Nanobody substitutions against a Saccharibacillus DUF4253 protein

The target, a DUF4253 domain-containing protein from Saccharibacillus, or possibly one domain of it: MLDEQVPASASRGTETSAALPDRAWIERNEEEALLLLDLPEKQAWTAPLVVPMGGYNECPQPLDQAVMFRDWQRRFGAVPAAVTEDSWLLRVKQRPETDEEALDLAKEHFIFCQYVLESFQTIGQYAAYLKTAGTWEFWWD

The starting nanobody: QVQLVESGGGLVQAGGSLRLSCAASGFTVSDAVMAWYRQAPGKEREWVAAIRPRKGKTKYADSVKGRFTISRDNAKNTVYLQMNSLKPEDTAVYYCYVLIKGRYWGQGTQVTVSA

The site centers on target residues Tyr115 to Gln121, together with Trp139, acidic residues such as Glu85 and Asp141, and a loop around Gly13. The binder meets it with all three CDR loops and with framework residues, including Tyr37, Trp47 and Trp105. Numbering is sequential along each chain and follows no antibody scheme.

All structures and binding changes here are computed predictions, with nothing measured in a laboratory. Each variant is made from, and compared with, the best design so far, called the parent sequence.

1. In the binder's CDR3, Arg103 forms a salt bridge with target Asp3, rests against Leu117 and hydrogen-bonds to the Gln121 backbone. With arginine 103 changed to glutamine, is predicted binding tightened or loosened? Tightened, by the look of it, and this variant becomes the parent sequence. Gln103 gives up the salt bridge but keeps the other contacts, adding target Leu2 and a hydrogen bond to the Phe120 backbone. Elsewhere, binder Asp62 loses its bond to the target Glu15 backbone. A neutral amide, able to donate and accept hydrogen bonds, probably suits the main chain around target Phe120 better.

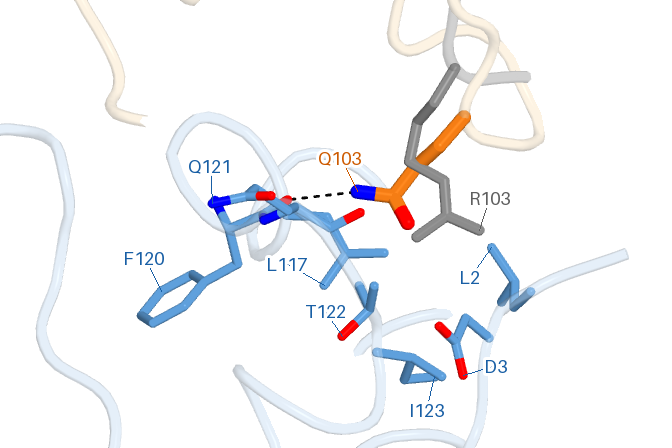
Arginine 103 (old side chain, gray) to glutamine (new, orange), with target residues including Asp3, Leu117, Phe120 and Gln121 in blue. The close-ups each come from a single predicted structure, whose polar contacts are dashed; the discussion ignores those that don't recur across predictions.

2. Binder Arg52, in CDR2, lies against target Trp139 and Glu118 and pairs with the latter's charge. Is the arginine 52 to asparagine variant worth pursuing for binding? No, it is predicted to bind far worse. No reliable arrangement of the complex emerges, so its contacts are unknown. Asparagine presumably lacks both the reach and the charge that engage target Glu118.

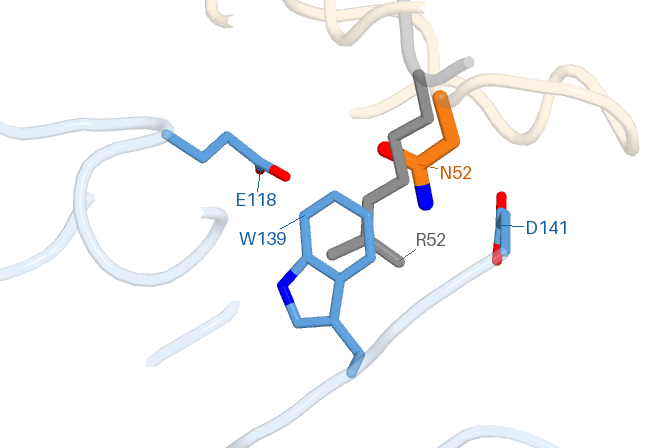
Arginine 52 to asparagine, with target Glu118, Trp139 and Asp141.

3. Binder Ala50, also in CDR2, only grazes target Glu118. Is the alanine 50 to isoleucine variant expected to keep, gain or lose binding? It is likely to gain binding, and Ile50 is carried forward. The larger side chain sits against target Glu118 and Ser119, probably filling space that alanine leaves empty. Among the adjustments nearby, binder Lys59 gains a salt bridge to target Glu118, and binder Trp47 trades contact with target Thr14 for a hydrogen bond to the Arg12 backbone.

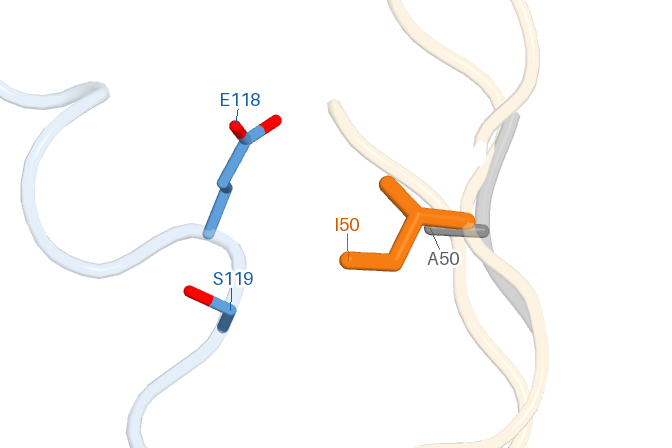
Alanine 50 to isoleucine, with target Glu118 and Ser119.

4. Binder Arg52 engages target Glu118 and Trp139, while binder Tyr97, in CDR3, hydrogen-bonds to the target Leu117 backbone. If arginine 52 to tyrosine and tyrosine 97 to asparagine were adopted together, would they be worth keeping? No, predicted binding declines sharply. The binder cannot be placed with confidence. Losing the salt bridge is a plausible cause, but the effects of the two substitutions cannot be separated.

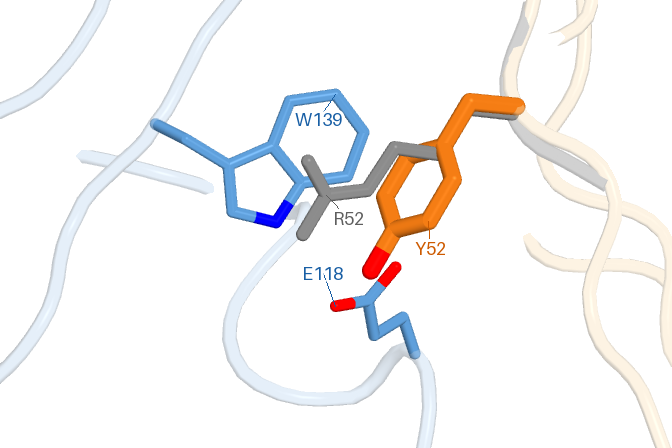
Arginine 52 to tyrosine, overlaid on the parent's pose, with target Glu118 and Trp139.

5. Consider tyrosine 97 to arginine alone, replacing the binder side chain that bonds to the target Leu117 backbone. Does it raise, lower or preserve predicted binding? It lowers it, so the parent sequence stands. Arg97 bonds to the backbone of target Leu117, Glu118 and Phe120, and binder Leu99 and Gln103 reach target Met1. However, binder Val33, Trp47 and Pro53 lose contact with target Glu118, Gly13 and Tyr115, respectively. Those scattered losses may outweigh the local gain.

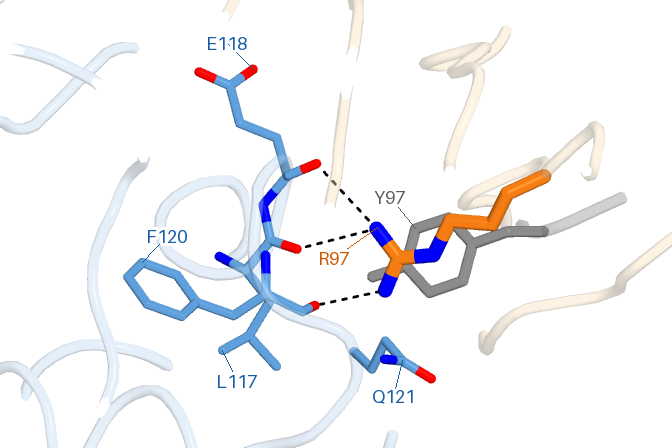
Tyrosine 97 to arginine, with target Leu117, Glu118, Phe120 and Gln121.

6. In CDR2, binder Arg54 touches target Asn57 and forms salt bridges with Glu58 and Asp141. Binder Lys59 pairs with target Glu118, though it sits near the like charge of Arg12. Does changing both arginine 54 and lysine 59 to leucine help or hurt? It hurts predicted binding badly. The modelled complex is too uncertain to read. Removing positive charges that face acidic partners probably matters, though neither substitution can be blamed individually.

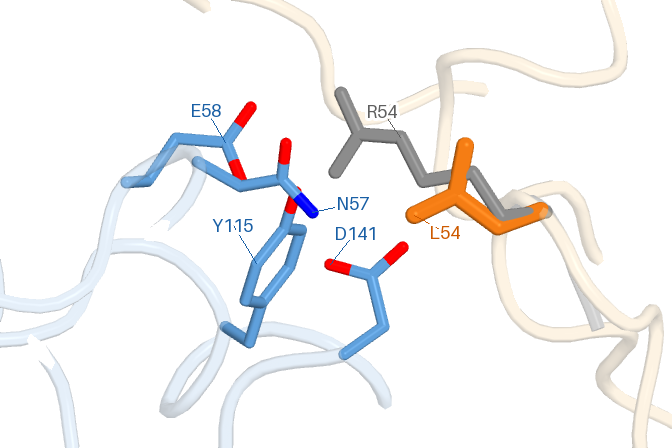
Arginine 54 to leucine, overlaid on the parent's pose, with target Asn57, Glu58, Tyr115 and Asp141.

7. Binder Gln103 touches target Leu2 and Leu117 and bonds to the backbone of Phe120 and Gln121. With glutamine 103 returned to arginine, now alongside Ile50, is predicted binding tightened or loosened? Loosened greatly, by the look of it. The salt bridge to target Asp3 returns, but the Leu2 contact and Phe120 bond go, and binder Val33, Trp47 and Pro53 each lose some packing. Fitting the backbone again appears to count for more here than pairing charges.

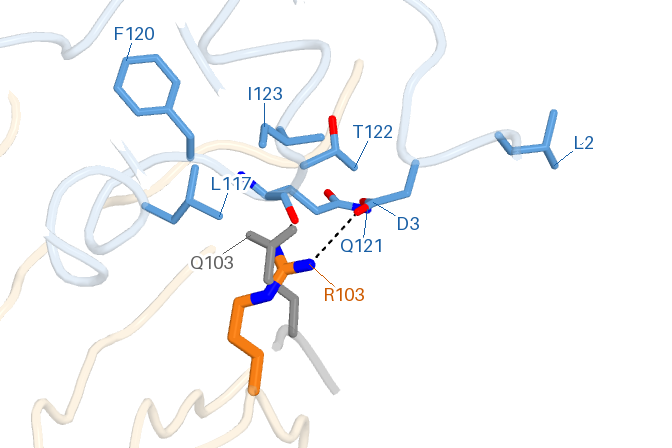
Glutamine 103 to arginine, with target Leu2, Asp3, Leu117, Phe120 and Gln121.

8. The parent sequence retains Gln103, bonded to the main chain of target Phe120 and Gln121. Is the glutamine 103 to methionine variant worth pursuing for binding? No, it is predicted to bind worse. Methionine nestles against target Leu117, Gln121 and Thr122 but makes neither hydrogen bond. Since the two side chains are similar in size, glutamine's polar tip is probably what matters.

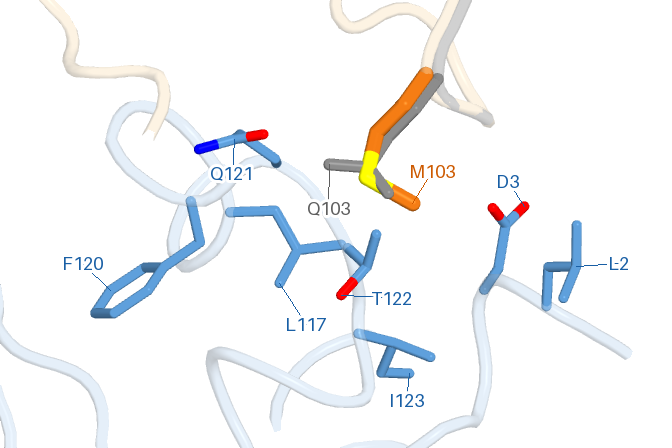
Glutamine 103 to methionine, with target Leu117, Phe120, Gln121 and Thr122.

9. Binder Arg54 meets target Asn57, Glu58 and Asp141, whereas the binder's own Lys57, also in CDR2, just brushes target Glu31. Is a variant with arginine 54 to lysine and lysine 57 to arginine expected to keep, gain or lose binding? It is likely to lose binding. Lys54 still touches target Asp141 but forms no salt bridge. Arg57 gains hydrogen bonds to target Asn29 and the Arg28 backbone, plus a salt bridge to Glu32. The loss at 54 may dominate, although neither change is tested alone. Preserving charge does not guarantee the same contacts.

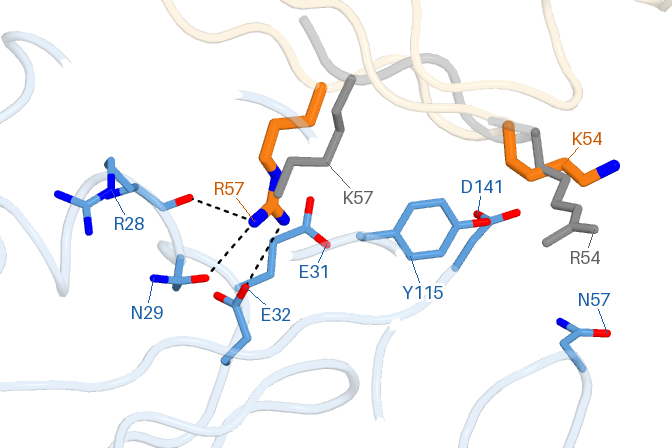
Arginine 54 to lysine and lysine 57 to arginine, with target Arg28, Asn29, Glu32, Asn57 and Asp141.

10. Binder Ile100, in CDR3, makes only glancing contact with target Gln114. If isoleucine 100 to leucine were adopted, would it be worth keeping for binding purposes? Not especially; predicted binding barely changes, and Ile100 stays. Leucine makes the same marginal contact, so the target probably senses little of the difference in branching.

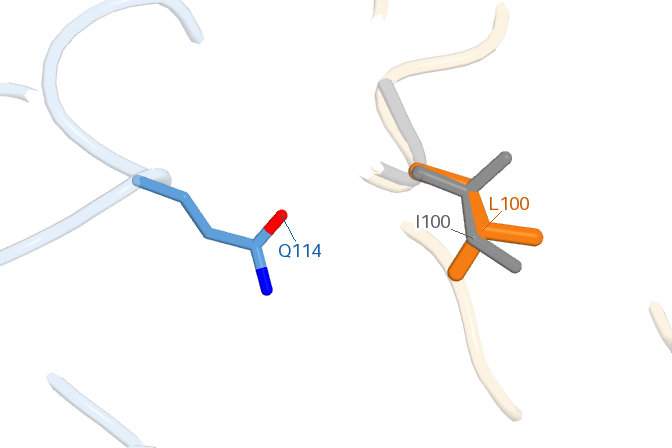
Isoleucine 100 to leucine, with target Gln114.

11. Consider arginine 52 to threonine, at the binder position that pairs with target Glu118 and leans on Trp139. Does it raise, lower or preserve predicted binding? It lowers it steeply. As with asparagine, no dependable placement is found. A short polar side chain seems unable to replace a long, positively charged one here.

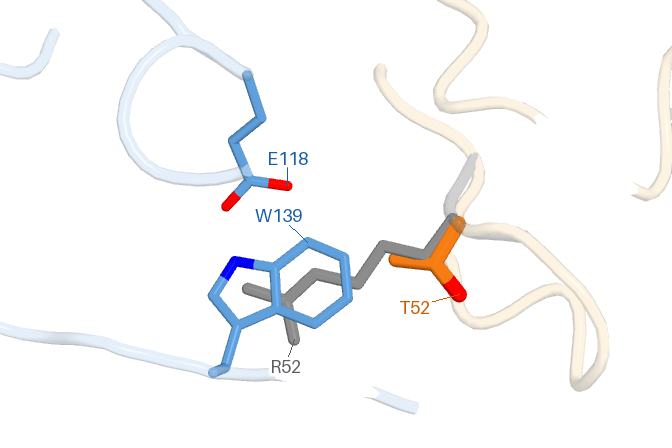
Arginine 52 to threonine, overlaid on the parent's pose, with target Glu118 and Trp139.

12. Binder Tyr97 still hydrogen-bonds to the target Leu117 backbone. Does tyrosine 97 to phenylalanine help or hurt? It hurts, with a large fall in predicted binding. The ring only skims target Leu117, Glu118 and Phe120, and the hydrogen bond is gone. Because phenylalanine lacks only the hydroxyl, this suggests that the target backbone needs a hydrogen-bonding partner here.

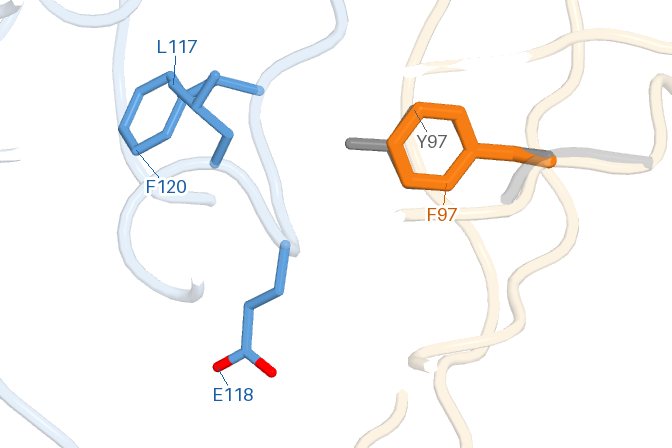
Tyrosine 97 to phenylalanine, with target Leu117, Glu118 and Phe120.

13. Binder Lys57 scarcely reaches target Glu31, and binder Tyr97 holds the target Leu117 backbone. With lysine 57 to glutamine and tyrosine 97 to arginine, is predicted binding tightened or loosened? Tightened, by the look of it, and both enter the parent sequence. Gln57 hydrogen-bonds to target Asn29, and Arg97 to the backbone of target Leu117, Glu118 and Phe120. The binder shifts, giving its Arg52 and Lys55 new salt bridges to target Glu137 and Glu32, respectively, while its Val33 loses some packing and its Trp47 a hydrogen bond. Only Gln57 distinguishes this from variant 5, so it helps when Arg97 is present, perhaps by favoring the shifted position. Its effect alongside Tyr97 is untested.

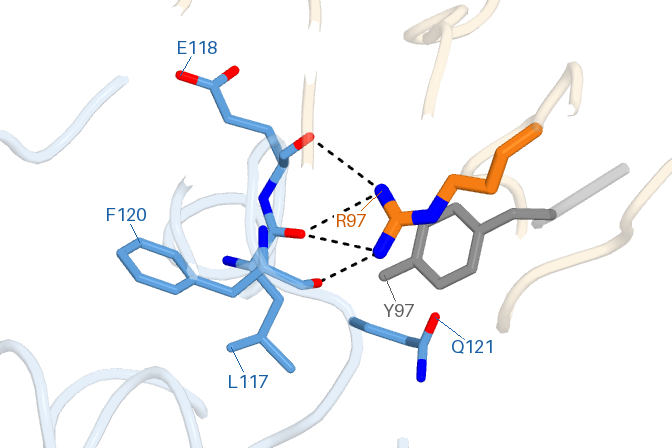
Tyrosine 97 to arginine in variant 13, with target Leu117, Glu118, Phe120 and Gln121.

14. In the shifted complex, binder Ile50 still presses against target Glu118. Is the isoleucine 50 to alanine variant worth pursuing for binding? No, it is predicted to bind worse. Alanine hardly reaches that glutamate, and binder Gln57 loses its bond to target Asn29. As in variant 3, the extra bulk appears to support the CDR2 interface.

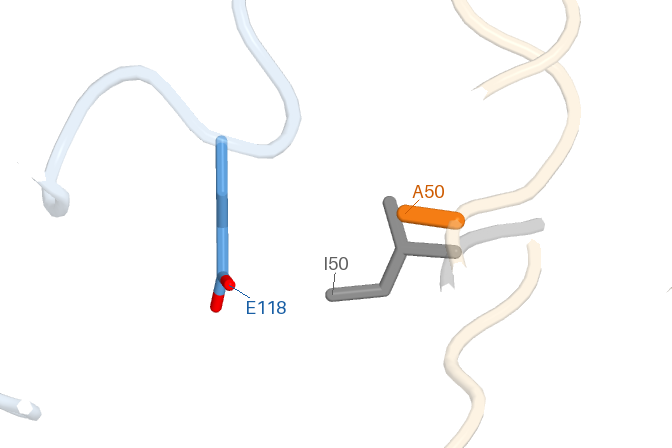
Isoleucine 50 to alanine, with target Glu118.

15. Binder Leu99, in CDR3, contacts target Met1 and Glu118. Is the leucine 99 to isoleucine variant expected to keep, gain or lose binding? It is likely to lose binding. Ile99 exchanges target Met1 for Tyr115. Despite some added packing elsewhere, binder Arg97 and Gln103 lose their bonds to the backbone of target Glu118 and Gln121, respectively. Branching closer to the main chain may nudge these neighbors out of position.

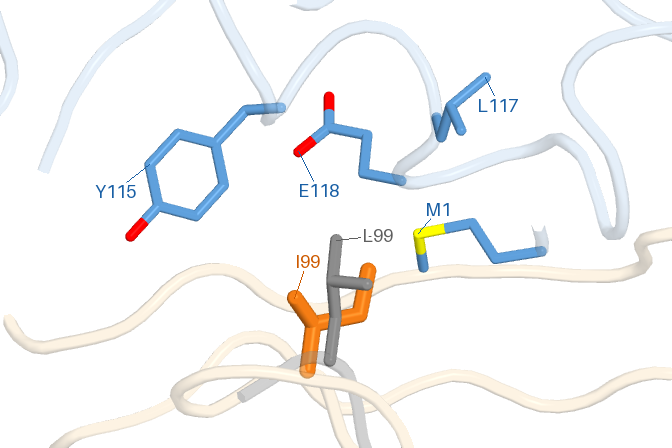
Leucine 99 to isoleucine, with target Met1, Tyr115, Leu117 and Glu118.

16. Binder Arg97 bonds to the main chain of target Leu117, Glu118 and Phe120. If arginine 97 to asparagine were adopted, would it be worth keeping? No, predicted binding declines with it. Asn97 has no consistent contact with the target, and binder Gln103 loses its bond to target Gln121. Asparagine can donate hydrogen bonds but is probably too short to deliver them here.

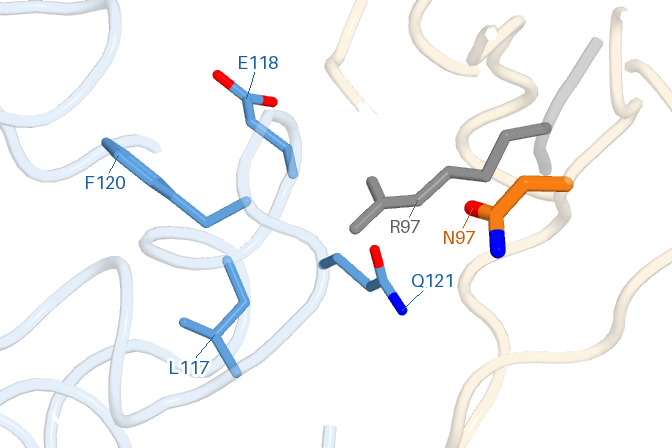
Arginine 97 to asparagine, with target Leu117, Glu118, Phe120 and Gln121.

17. Binder Asp31, in CDR1, lightly touches target Asp141. Binder Arg52 now pairs with target Glu118 and Glu137 and rests on Trp139, near the like charge of Arg28. Consider aspartate 31 to lysine with arginine 52 to leucine. Does the pair raise, lower or preserve predicted binding? It lowers it severely. There is no trustworthy structure to inspect. The result fits the other replacements of Arg52, though a contribution from Lys31 cannot be excluded.

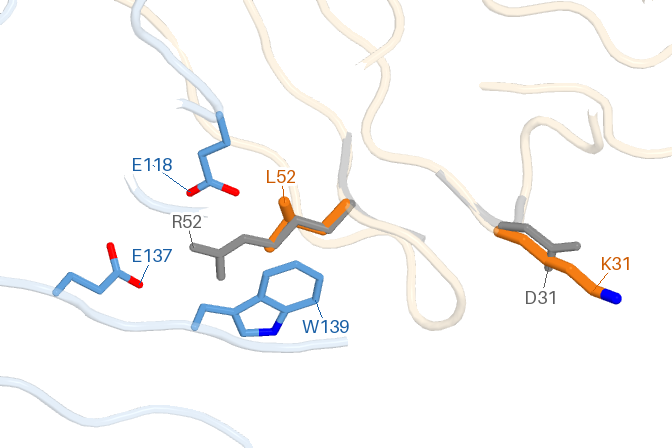
Arginine 52 to leucine and aspartate 31 to lysine, overlaid on the parent's pose, with target Glu118, Glu137 and Trp139.

The best design overall is variant 13, which carries Ile50, Gln57, Arg97 and Gln103. It is predicted to bind far better than the starting nanobody, and its interface is modelled with confidence.

Its sequence: QVQLVESGGGLVQAGGSLRLSCAASGFTVSDAVMAWYRQAPGKEREWVAIIRPRKGQTKYADSVKGRFTISRDNAKNTVYLQMNSLKPEDTAVYYCRVLIKGQYWGQGTQVTVSA

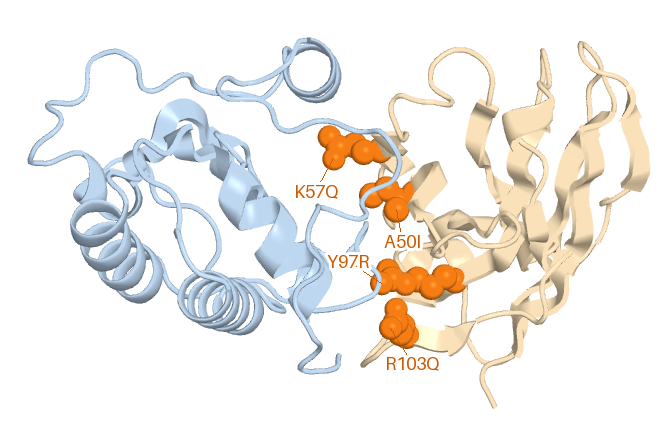
The whole final complex, with the target pale blue, the binder pale orange and side chains that differ from the start as orange spheres.

Against this target, the predictions favor a positively charged CDR2 facing the acidic side chains. Binder Arg52, which joins target Glu118 and Glu137 and lies on Trp139, is the clearest case: every variant without it fares far worse. Binder Arg54, facing target Asp141, and binder Lys59, facing target Glu118 and Glu137, also look worth retaining, although the evidence comes from paired substitutions. Beside these charges, the favored packing residues are isoleucine over alanine at binder position 50 and leucine over isoleucine at 99. Position 100 tolerates either isoleucine or leucine.

The predictions also favor polar CDR3 side chains long enough to hydrogen-bond to the target backbone from Leu117 to Gln121. That means glutamine at binder position 103 and tyrosine or arginine at 97, with arginine coming out ahead only alongside binder Gln57, which meets target Asn29. They argue against phenylalanine or asparagine at 97, arginine or methionine at 103, and stripping CDR2 of its salt bridges.